Interviewer: The target is a bacterial carboxypeptidase regulatory-like domain-containing protein.

Target sequence: MVAIENEPLPKLIVDPPLPEPLAQGRIFIQYRTENLRVVPVFGKGALDVSPRIGHIHITIDDAPWHFVDASGETIILVGLEPGPHKVLIELADPTHKVITSETVKFTVPDPKSLKSRH

Starting minibinder: MKINLEDFRDARNIAIFMKDKKGNAVAFVVRLYKDEDDDEDELYDMELTIYKNGELKEYVRERRESFEDLEEVLNSYIEEYE

The two are predicted to dock like this:
């Protein structure tokens, strides 16, 4: 069993969506964490791991459900309808308790909003 | 909806959202892992989790498949849920 030292609080840093993919309706959100490693390990036993580990919860547009990202890689969302969206990104410990969160807002372009005549 | 995985060859995680013919919200959460084997081939593992109206419906794992074969599997599931 590995004892946890007094580690600084985990931080979640989330960038705005990359503009070029966004123009094509593809949402690329880069993020990073400090004082916590994103890995696919869960359960109360994982709370004792040092340095701290955890994962990401992703909620689209206040939906009553979320999905998990434990890869640490860029978040990629496709197929969202044109219009405004928000994405809640939560940093969670291995028991799914939320530590901190960031919300990213963006607008998916509507191809129909481009005028076809000039 | 048909996904061209070549558009995402460098990606490891993709969440795909659509609505089926009845208006149900369907999400395909795709994870791609490059095979760690010393094999020369570009082989991948894929984890696919399918949600319908927020409920987990399927979990699929494919091992040691080409990118093209994984694309076919993914699009087969997308077609099934349309």
């Amino acid at each position: 069993m590995v004892a946890i030292e007094n580690e600084p609080l985990p931080k979640l840093i989330v960038d705005p969506p990359l503009p070029e993919p966004l123009a094509q309706g593809r949402i690329f959100i880069q993020y990073r964490t400090e004082n916590l490693r994103v890995v696919p390990v869960f359960g109360k036993g994982a709370l004792d791991v040092s340095p701290r580990i955890g994962h990401i919860h992703i909620t689209i547009d206040d939906a009553p459900w979320h999905f998990v990202d434990a890869s640490g890689e860029t978040i990629i969302l496709v197929g969202l309808e044109p219009g405004p969206h928000k994405v809640l990104i939560e940093l969670a410990d291995p028991t799914h308790k939320v530590i901190t969160s960031e919300t990213v807002k963006f607008t998916v372009p509507d191809p129909k909003s481009l005028k076809s005549r000039h | 909806m048909k996904i061209n995985l070549e558009d995402f060859r460098d990606a490891r995680n993709i969440a795909i959202f659509m609505k089926d013919k009845k208006g149900n919200a369907v999400a395909f959460v795709v994870r791609l892992y490059k095979d760690e084997d010393d094999d020369e081939d570009e082989l991948y593992d894929m984890e696919l989790t399918i949600y319908k109206n927020g409920e987990l419906k399927e979990y699929v794992r494919e091992r040691r498949e080409s990118f093209e074969d994984l694309e076919e599997v993914l699009n087969s599931y997308i077609e099934e849920y349309e």

All structures and effects here come from computation, not from experiment.

The first trial makes three binder changes: p.Ile14Leu, p.Phe17His and p.Gly54Ala. What happens?

Designer: Ile14 grazes target Ile76 and Val78, and Gly54 grazes target Trp65. Phe17 lies against target Ile60, Phe67, Leu77 and Leu80, with its backbone hydrogen-bonded to Val78. The variant scores far below the start and has no reliable pose. Polar histidine may suit that greasy patch poorly, though any of the three changes could contribute.

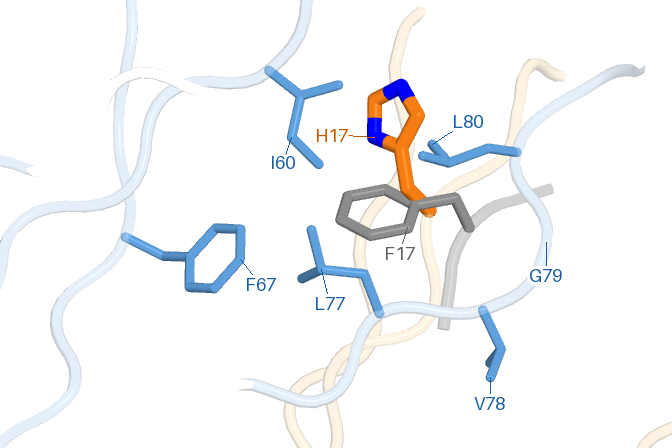
Binder p.Phe17His near target Ile60, Phe67, Leu77 and Leu80, with the old side chain gray, the new one orange and target residues blue. These views use one predicted model apiece and draw its polar contacts as dashes; the description keeps to bonds found in a majority of the models.

Interviewer: What about p.Asn13Lys with p.Ile16Glu?

Designer: Both are on the binder's first strand, where Asn13 hydrogen-bonds to target Ser71 and Ile16 covers Val78. The pair is expected to hurt badly, and no dependable complex emerges. Placing a charge against valine is one plausible cost.

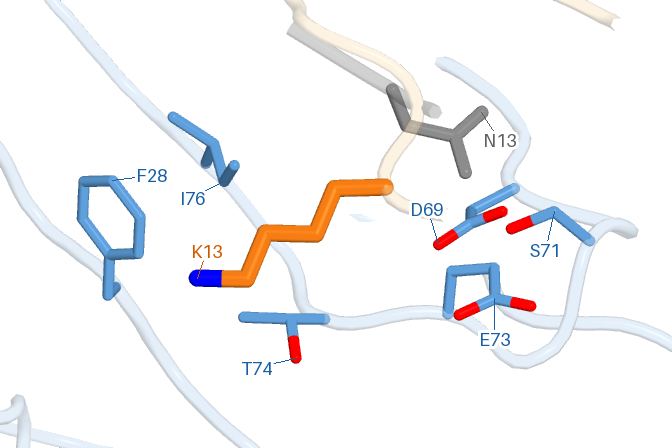
Binder p.Asn13Lys, overlaid on the earlier pose, near target Asp69, Ser71 and Glu73.

Interviewer: And p.Ile3Lys with p.Asn13Phe?

Designer: Ile3, in a loop, only brushes target Val78, while Asn13 has its bond to Ser71. This underperforms heavily in silico. Lys3 still brushes Val78, and Phe13 meets target Ile58, Phe67 and Asp69. The extra packing may not repay a lost hydrogen bond and a ring crowding an acid.

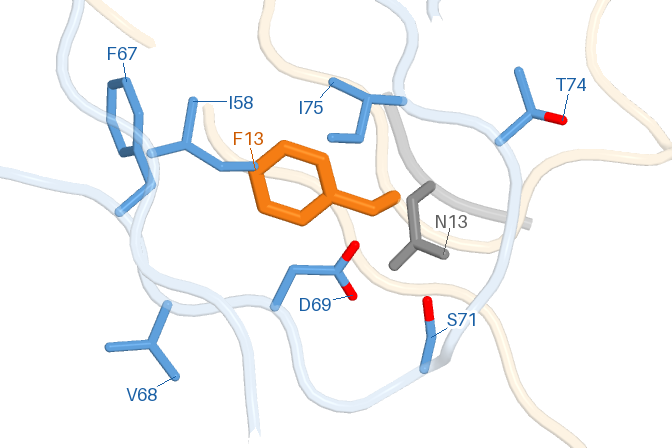
Binder p.Asn13Phe near target Ile58, Phe67, Asp69 and Ser71.

Interviewer: How do p.Ile3Phe and p.Ile14Val fare?

Designer: Both isoleucines are marginal, grazing target Val78 and, for Ile14, Ile76 too. The variant scores above the start and becomes the incumbent, the design that later changes build on. Val14 settles against Ile76 and Val78, while Phe3 makes no lasting contact. Binder Asn13 bonds to target Glu73, although Phe8 and Arg12 lose some packing. Valine favors strands and may fit more snugly, but the two changes share the credit.

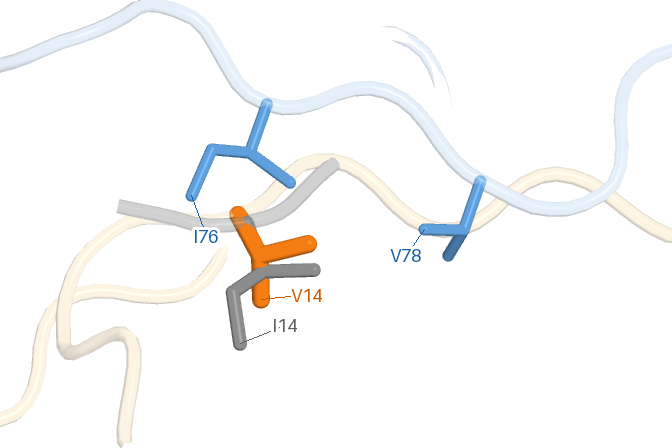
Binder p.Ile14Val beside target Ile76 and Val78.

Interviewer: Next come p.Phe17Met, p.Ala27Asn and p.Tyr51Phe.

Designer: Phe17 occupies its hydrophobic patch. Ala27, on the second strand, touches target Trp65, and Tyr51, on the third, touches Trp65 and Phe67. The set is predicted to bind much more weakly. Met17 misses target Leu77, Asn27 hardly reaches Trp65, and Phe51 loses steady contact. Thinner packing across all three strands probably explains it.

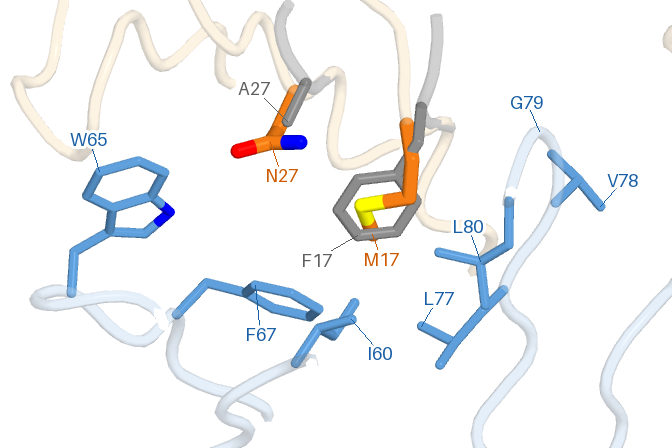
Binder p.Phe17Met and p.Ala27Asn near target Ile60, Trp65, Phe67 and Leu77.

Interviewer: What if p.Tyr51Phe comes with p.Ala11Glu and p.Ile16Gln?

Designer: Besides Tyr51's aromatic contacts, this involves loop residue Ala11, skimming target Ile76, and Ile16, on Val78. It scores far below the incumbent. Glu11 and Gln16 both lie against those hydrophobic residues, likely a poor setting for polar groups. Phe51 keeps Trp65, but both it and binder Phe17 lose target Phe67.

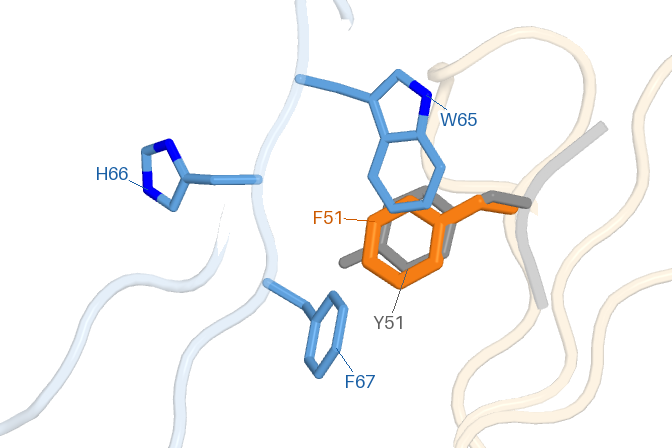
Binder p.Tyr51Phe near target Trp65, His66 and Phe67.

Interviewer: What follows from p.Phe8Leu, p.Ala15Lys and p.Phe17Glu?

Designer: Loop residue Phe8 rests on target Arg26 and Val78. Ala15 touches target Phe67 and, like Phe17, pairs its backbone with the target's strand, bonding to Ile76 and Val78. The combination is computed to be highly unfavorable, with no trustworthy pose. Burying two charges on a hydrophobic face would be costly, since both must shed water.

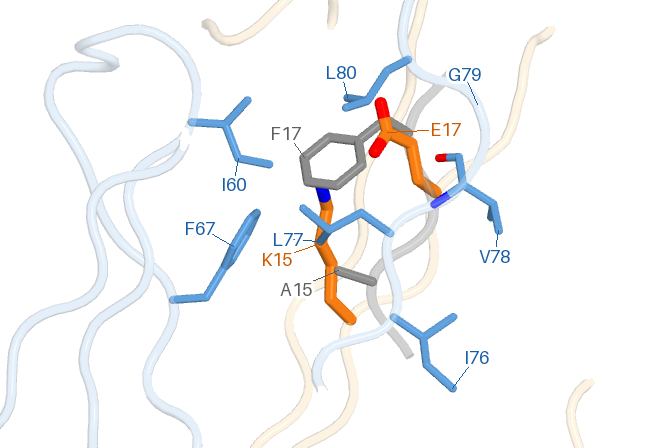
Binder p.Phe17Glu and p.Ala15Lys near target Ile60, Phe67 and Leu77.

Interviewer: How about p.Ala27Tyr and p.Gly54Val?

Designer: Ala27 sits against target Trp65, which Gly54 just reaches from a loop. The variant underperforms by a wide margin in silico. Yet Tyr27 contacts target Ile60, Trp65 and Phe67, and Val54 contacts Pro64 and Trp65. These gains don't explain the result, though crowding or strain in a loop deprived of glycine might.

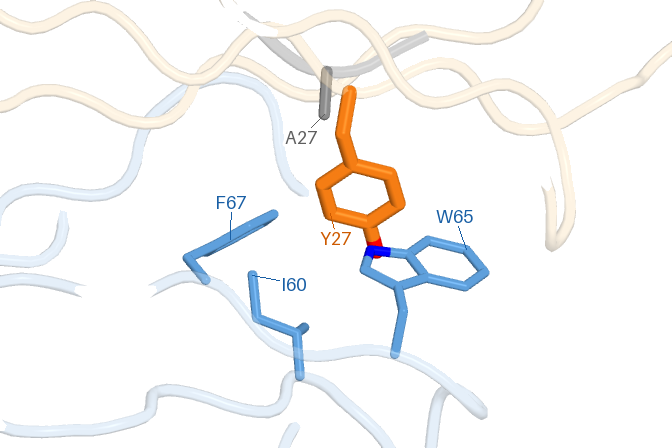
Binder p.Ala27Tyr near target Ile60, Trp65 and Phe67.

Interviewer: And p.Ile16Met with p.Phe17Tyr?

Designer: Ile16 covers target Val78, and Phe17 spans Ile60, Phe67, Leu77 and Leu80. This is expected to hurt greatly. Met16 retains Val78, and Tyr17 keeps the backbone bond, but its ring holds only Leu80. The patch seemingly has no place for the added hydroxyl, though methionine may also matter.

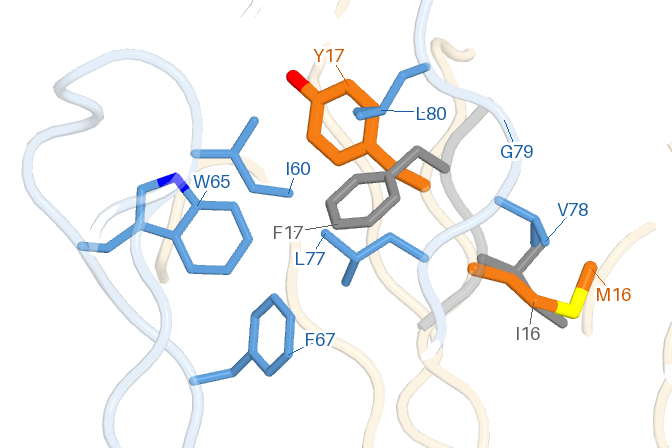
Binder p.Phe17Tyr and p.Ile16Met near target Ile60, Phe67, Val78 and Leu80.

Interviewer: What do p.Phe8Asp and p.Ala15Phe do?

Designer: Phe8 leans on target Arg26 and Val78, and Ala15 on Phe67. The pair scores below the incumbent. Asp8 makes no stable contact. Phe15 keeps the backbone bonds and Phe67 and adds target Ile58 and Leu77, but binder Ala27 and Tyr51 lose Trp65. The larger ring may shift the sheet, so that packing gained here is lost elsewhere.

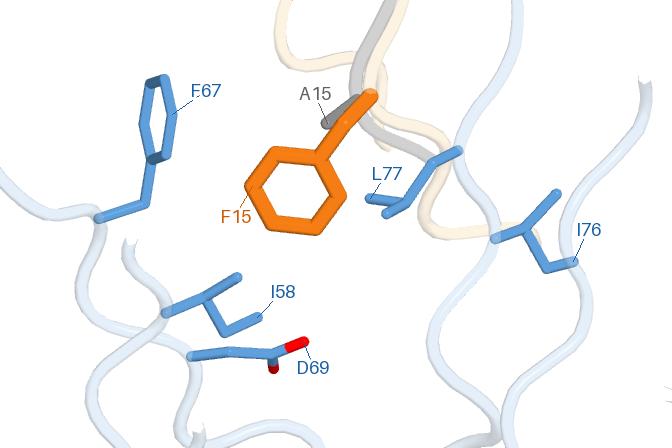
Binder p.Ala15Phe near target Ile58, Phe67 and Leu77.

Interviewer: The next trial pairs p.Arg9Tyr with p.Phe17Asp.

Designer: Arg9 lies in a loop against target Phe28, and Phe17 sits among the target's hydrophobic side chains. Binding is predicted to be far weaker, and the binder's placement is uncertain. Short, charged aspartate is the likelier cause, as it cannot fill the ring's space.

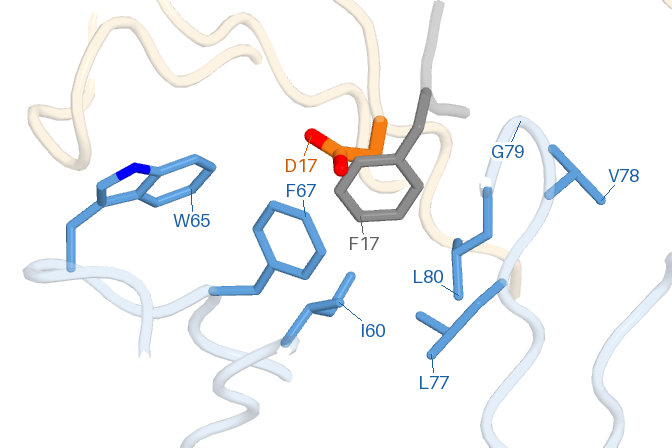
Binder p.Phe17Asp near target Ile60, Phe67, Leu77 and Leu80.

Interviewer: What about p.Asp7Asn, p.Ala11Met and p.Asn13Asp?

Designer: Loop residue Asp7 has a backbone hydrogen bond with target Arg26, Ala11 skims Ile76, and Asn13 bonds to Glu73. Together the changes are computed to be strongly unfavorable. Asn7 scarcely meets Arg26, Met11 finds no regular partner, and Asp13 lands beside target Asp69. Repulsion between those acids probably contributes, despite a new salt bridge from binder Arg12 to Glu73.

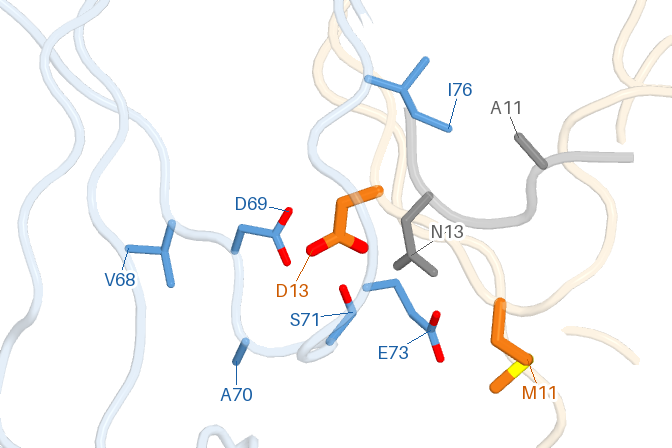
Binder p.Asn13Asp and p.Ala11Met near target Asp69, Glu73 and Ile76.

Interviewer: And p.Asp7Glu, p.Phe8Trp and p.Ala15Leu?

Designer: Asp7 and Phe8 both meet target Arg26, Phe8 also touches Val78, and Ala15 faces Phe67. The variant scores far below the incumbent and yields no credible binding mode. Extra bulk at binder position 8 or 15 could disturb the strand pairing, but without a pose that is conjecture.

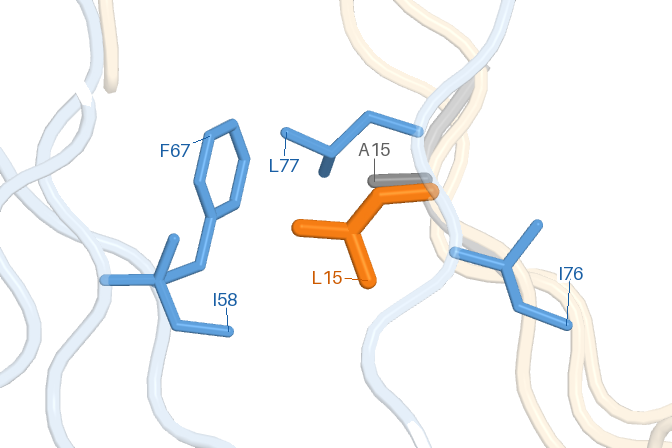
Binder p.Ala15Leu near target Ile58, Phe67, Ile76 and Leu77.

Interviewer: Suppose p.Asp7Glu comes with p.Leu70Ile instead?

Designer: Asp7 has its bond to target Arg26, while Leu70, in the binder's helix, has no consistent target contact. The result is about level with the incumbent, which stays. Glu7 forms a salt bridge with Arg26, and Ile70 remains off the interface. Either acid seems acceptable, which points to the other two changes in the previous trial.

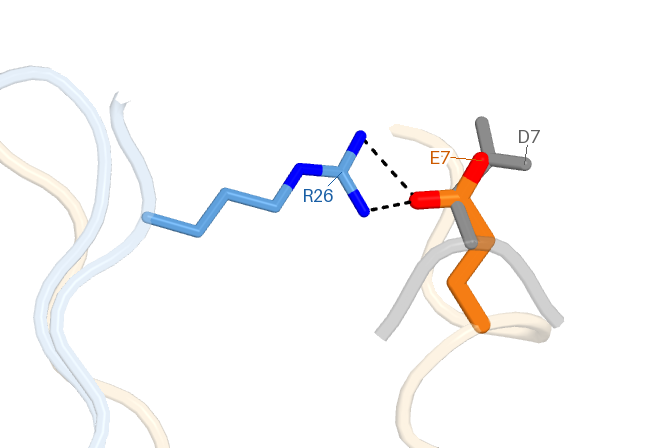
Binder p.Asp7Glu beside target Arg26.

Interviewer: What happens with p.Val14Ala and p.Phe17Ala?

Designer: Val14 contacts target Ile76 and Val78, and Phe17 covers the patch around Leu77. The variant underperforms severely in silico, with no convincing pose. Alanine can still make backbone bonds, so the loss suggests that strand pairing needs side-chain packing to support it.

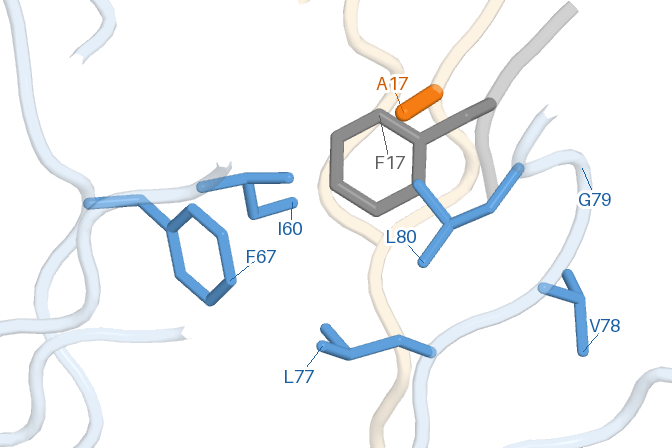
Binder p.Phe17Ala near target Ile60, Phe67, Leu77 and Leu80.

Interviewer: How do p.Asn13Gln, p.Arg31Lys and p.Thr49Ala fare?

Designer: Asn13 bonds to target Glu73. Arg31 and Thr49, on the second and third strands, have no persistent target contact. The set is predicted to bind more tightly and becomes the incumbent. Gln13 hydrogen-bonds to the backbone of target Val68 and rests on Asp69. Lys31 grazes Val68, and Ala49 stays clear. Binder Phe8 regains target Phe28 and Ile76, and Arg12 regains Glu73. The longer neutral amide may reach a better partner, though no trial isolates it.

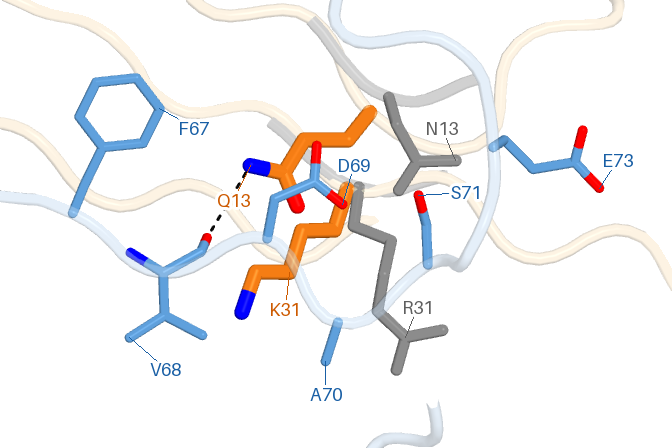
Binder p.Asn13Gln and p.Arg31Lys near target Val68, Asp69 and Glu73.

Interviewer: From there, what about p.Phe3Leu, p.Gln13His and p.Phe17Arg?

Designer: In this incumbent Phe3 lies on target Val78, Gln13 holds Val68 and Asp69, and Phe17 keeps its hydrophobic patch. The changes are expected to hurt substantially, and no firm pose is found. Arginine's charge among nonpolar residues is the leading suspect, although histidine may also miss glutamine's hydrogen bond.

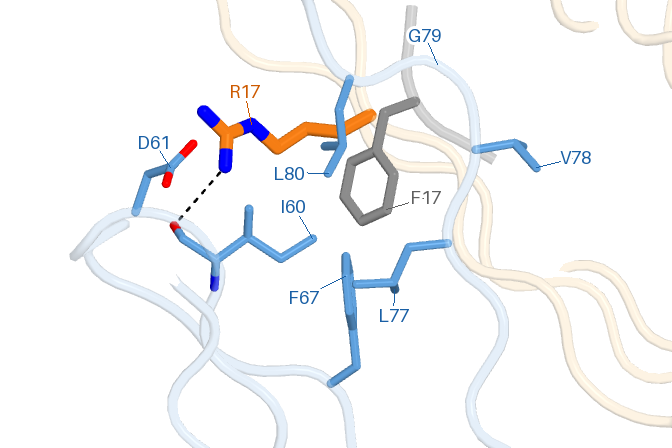
Binder p.Phe17Arg near target Ile60, Phe67, Leu77 and Leu80.

Interviewer: And p.Arg12Lys, p.Leu70Ile and p.Glu82Arg?

Designer: Loop residue Arg12 lies against target Ser71 and Glu73. Binder Leu70 and the terminal Glu82 make no steady contact with the target. The variant scores about the same, so the incumbent stands. Lys12 keeps both contacts and adds a salt bridge to Glu73, while the other two stay unengaged. One positive side chain apparently serves much like the other.

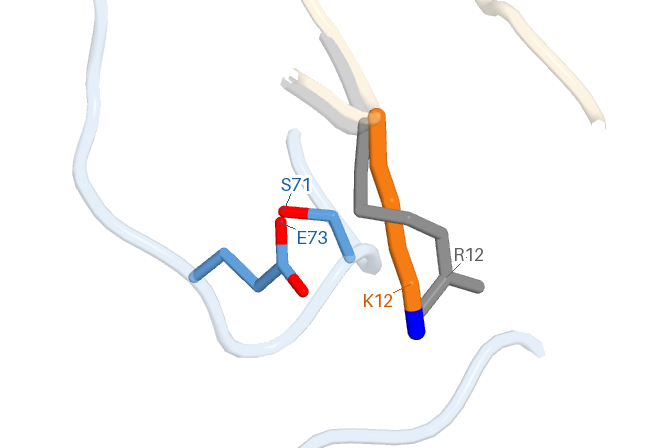
Binder p.Arg12Lys beside target Ser71 and Glu73.

Interviewer: Which design is best overall?

Designer: The one carrying p.Ile3Phe, p.Asn13Gln, p.Ile14Val, p.Arg31Lys and p.Thr49Ala. It scores far above the start, and its interface is predicted with confidence.

Its sequence is: MKFNLEDFRDARQVAIFMKDKKGNAVAFVVKLYKDEDDDEDELYDMELAIYKNGELKEYVRERRESFEDLEEVLNSYIEEYE

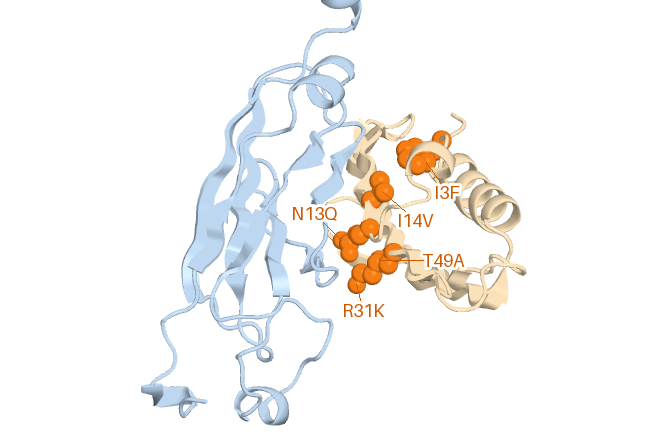
The final complex, with the target pale blue, the binder pale orange and side chains that differ from the start as orange spheres.

Interviewer: What does this target want from a binder?

Designer: The predictions favor a strand that pairs with target Ile76 and Val78 through the backbones of binder Ala15 and Phe17, supported by hydrophobic packing. Phenylalanine is preferred at binder position 17, against target Ile60, Phe67, Leu77 and Leu80. Every variant replacing it scores far lower, although each carries other changes too. The best model has small Ala15 beside it, with branched Val14 and Ile16 covering target Ile76 and Val78.

Around that strand, binder Phe8 spans target Arg26, Phe28, Ile76 and Val78, and Phe3 also meets Val78. Binder Ala27 and Tyr51 rest on target Trp65, and Val29 on Phe67.

At the polar rim, the models favor a neutral amide at binder position 13, with glutamine reaching the backbone of target Val68. They accept either acid at position 7, facing target Arg26, and arginine or lysine at 12, facing Glu73. Binder Lys19 also forms a salt bridge with target Glu81.

The predictions argue against polar or charged groups on the hydrophobic face, an acid beside target Asp69, and added bulk at binder positions 15, 27 or 54. Extra contacts alone do not ensure tighter predicted binding.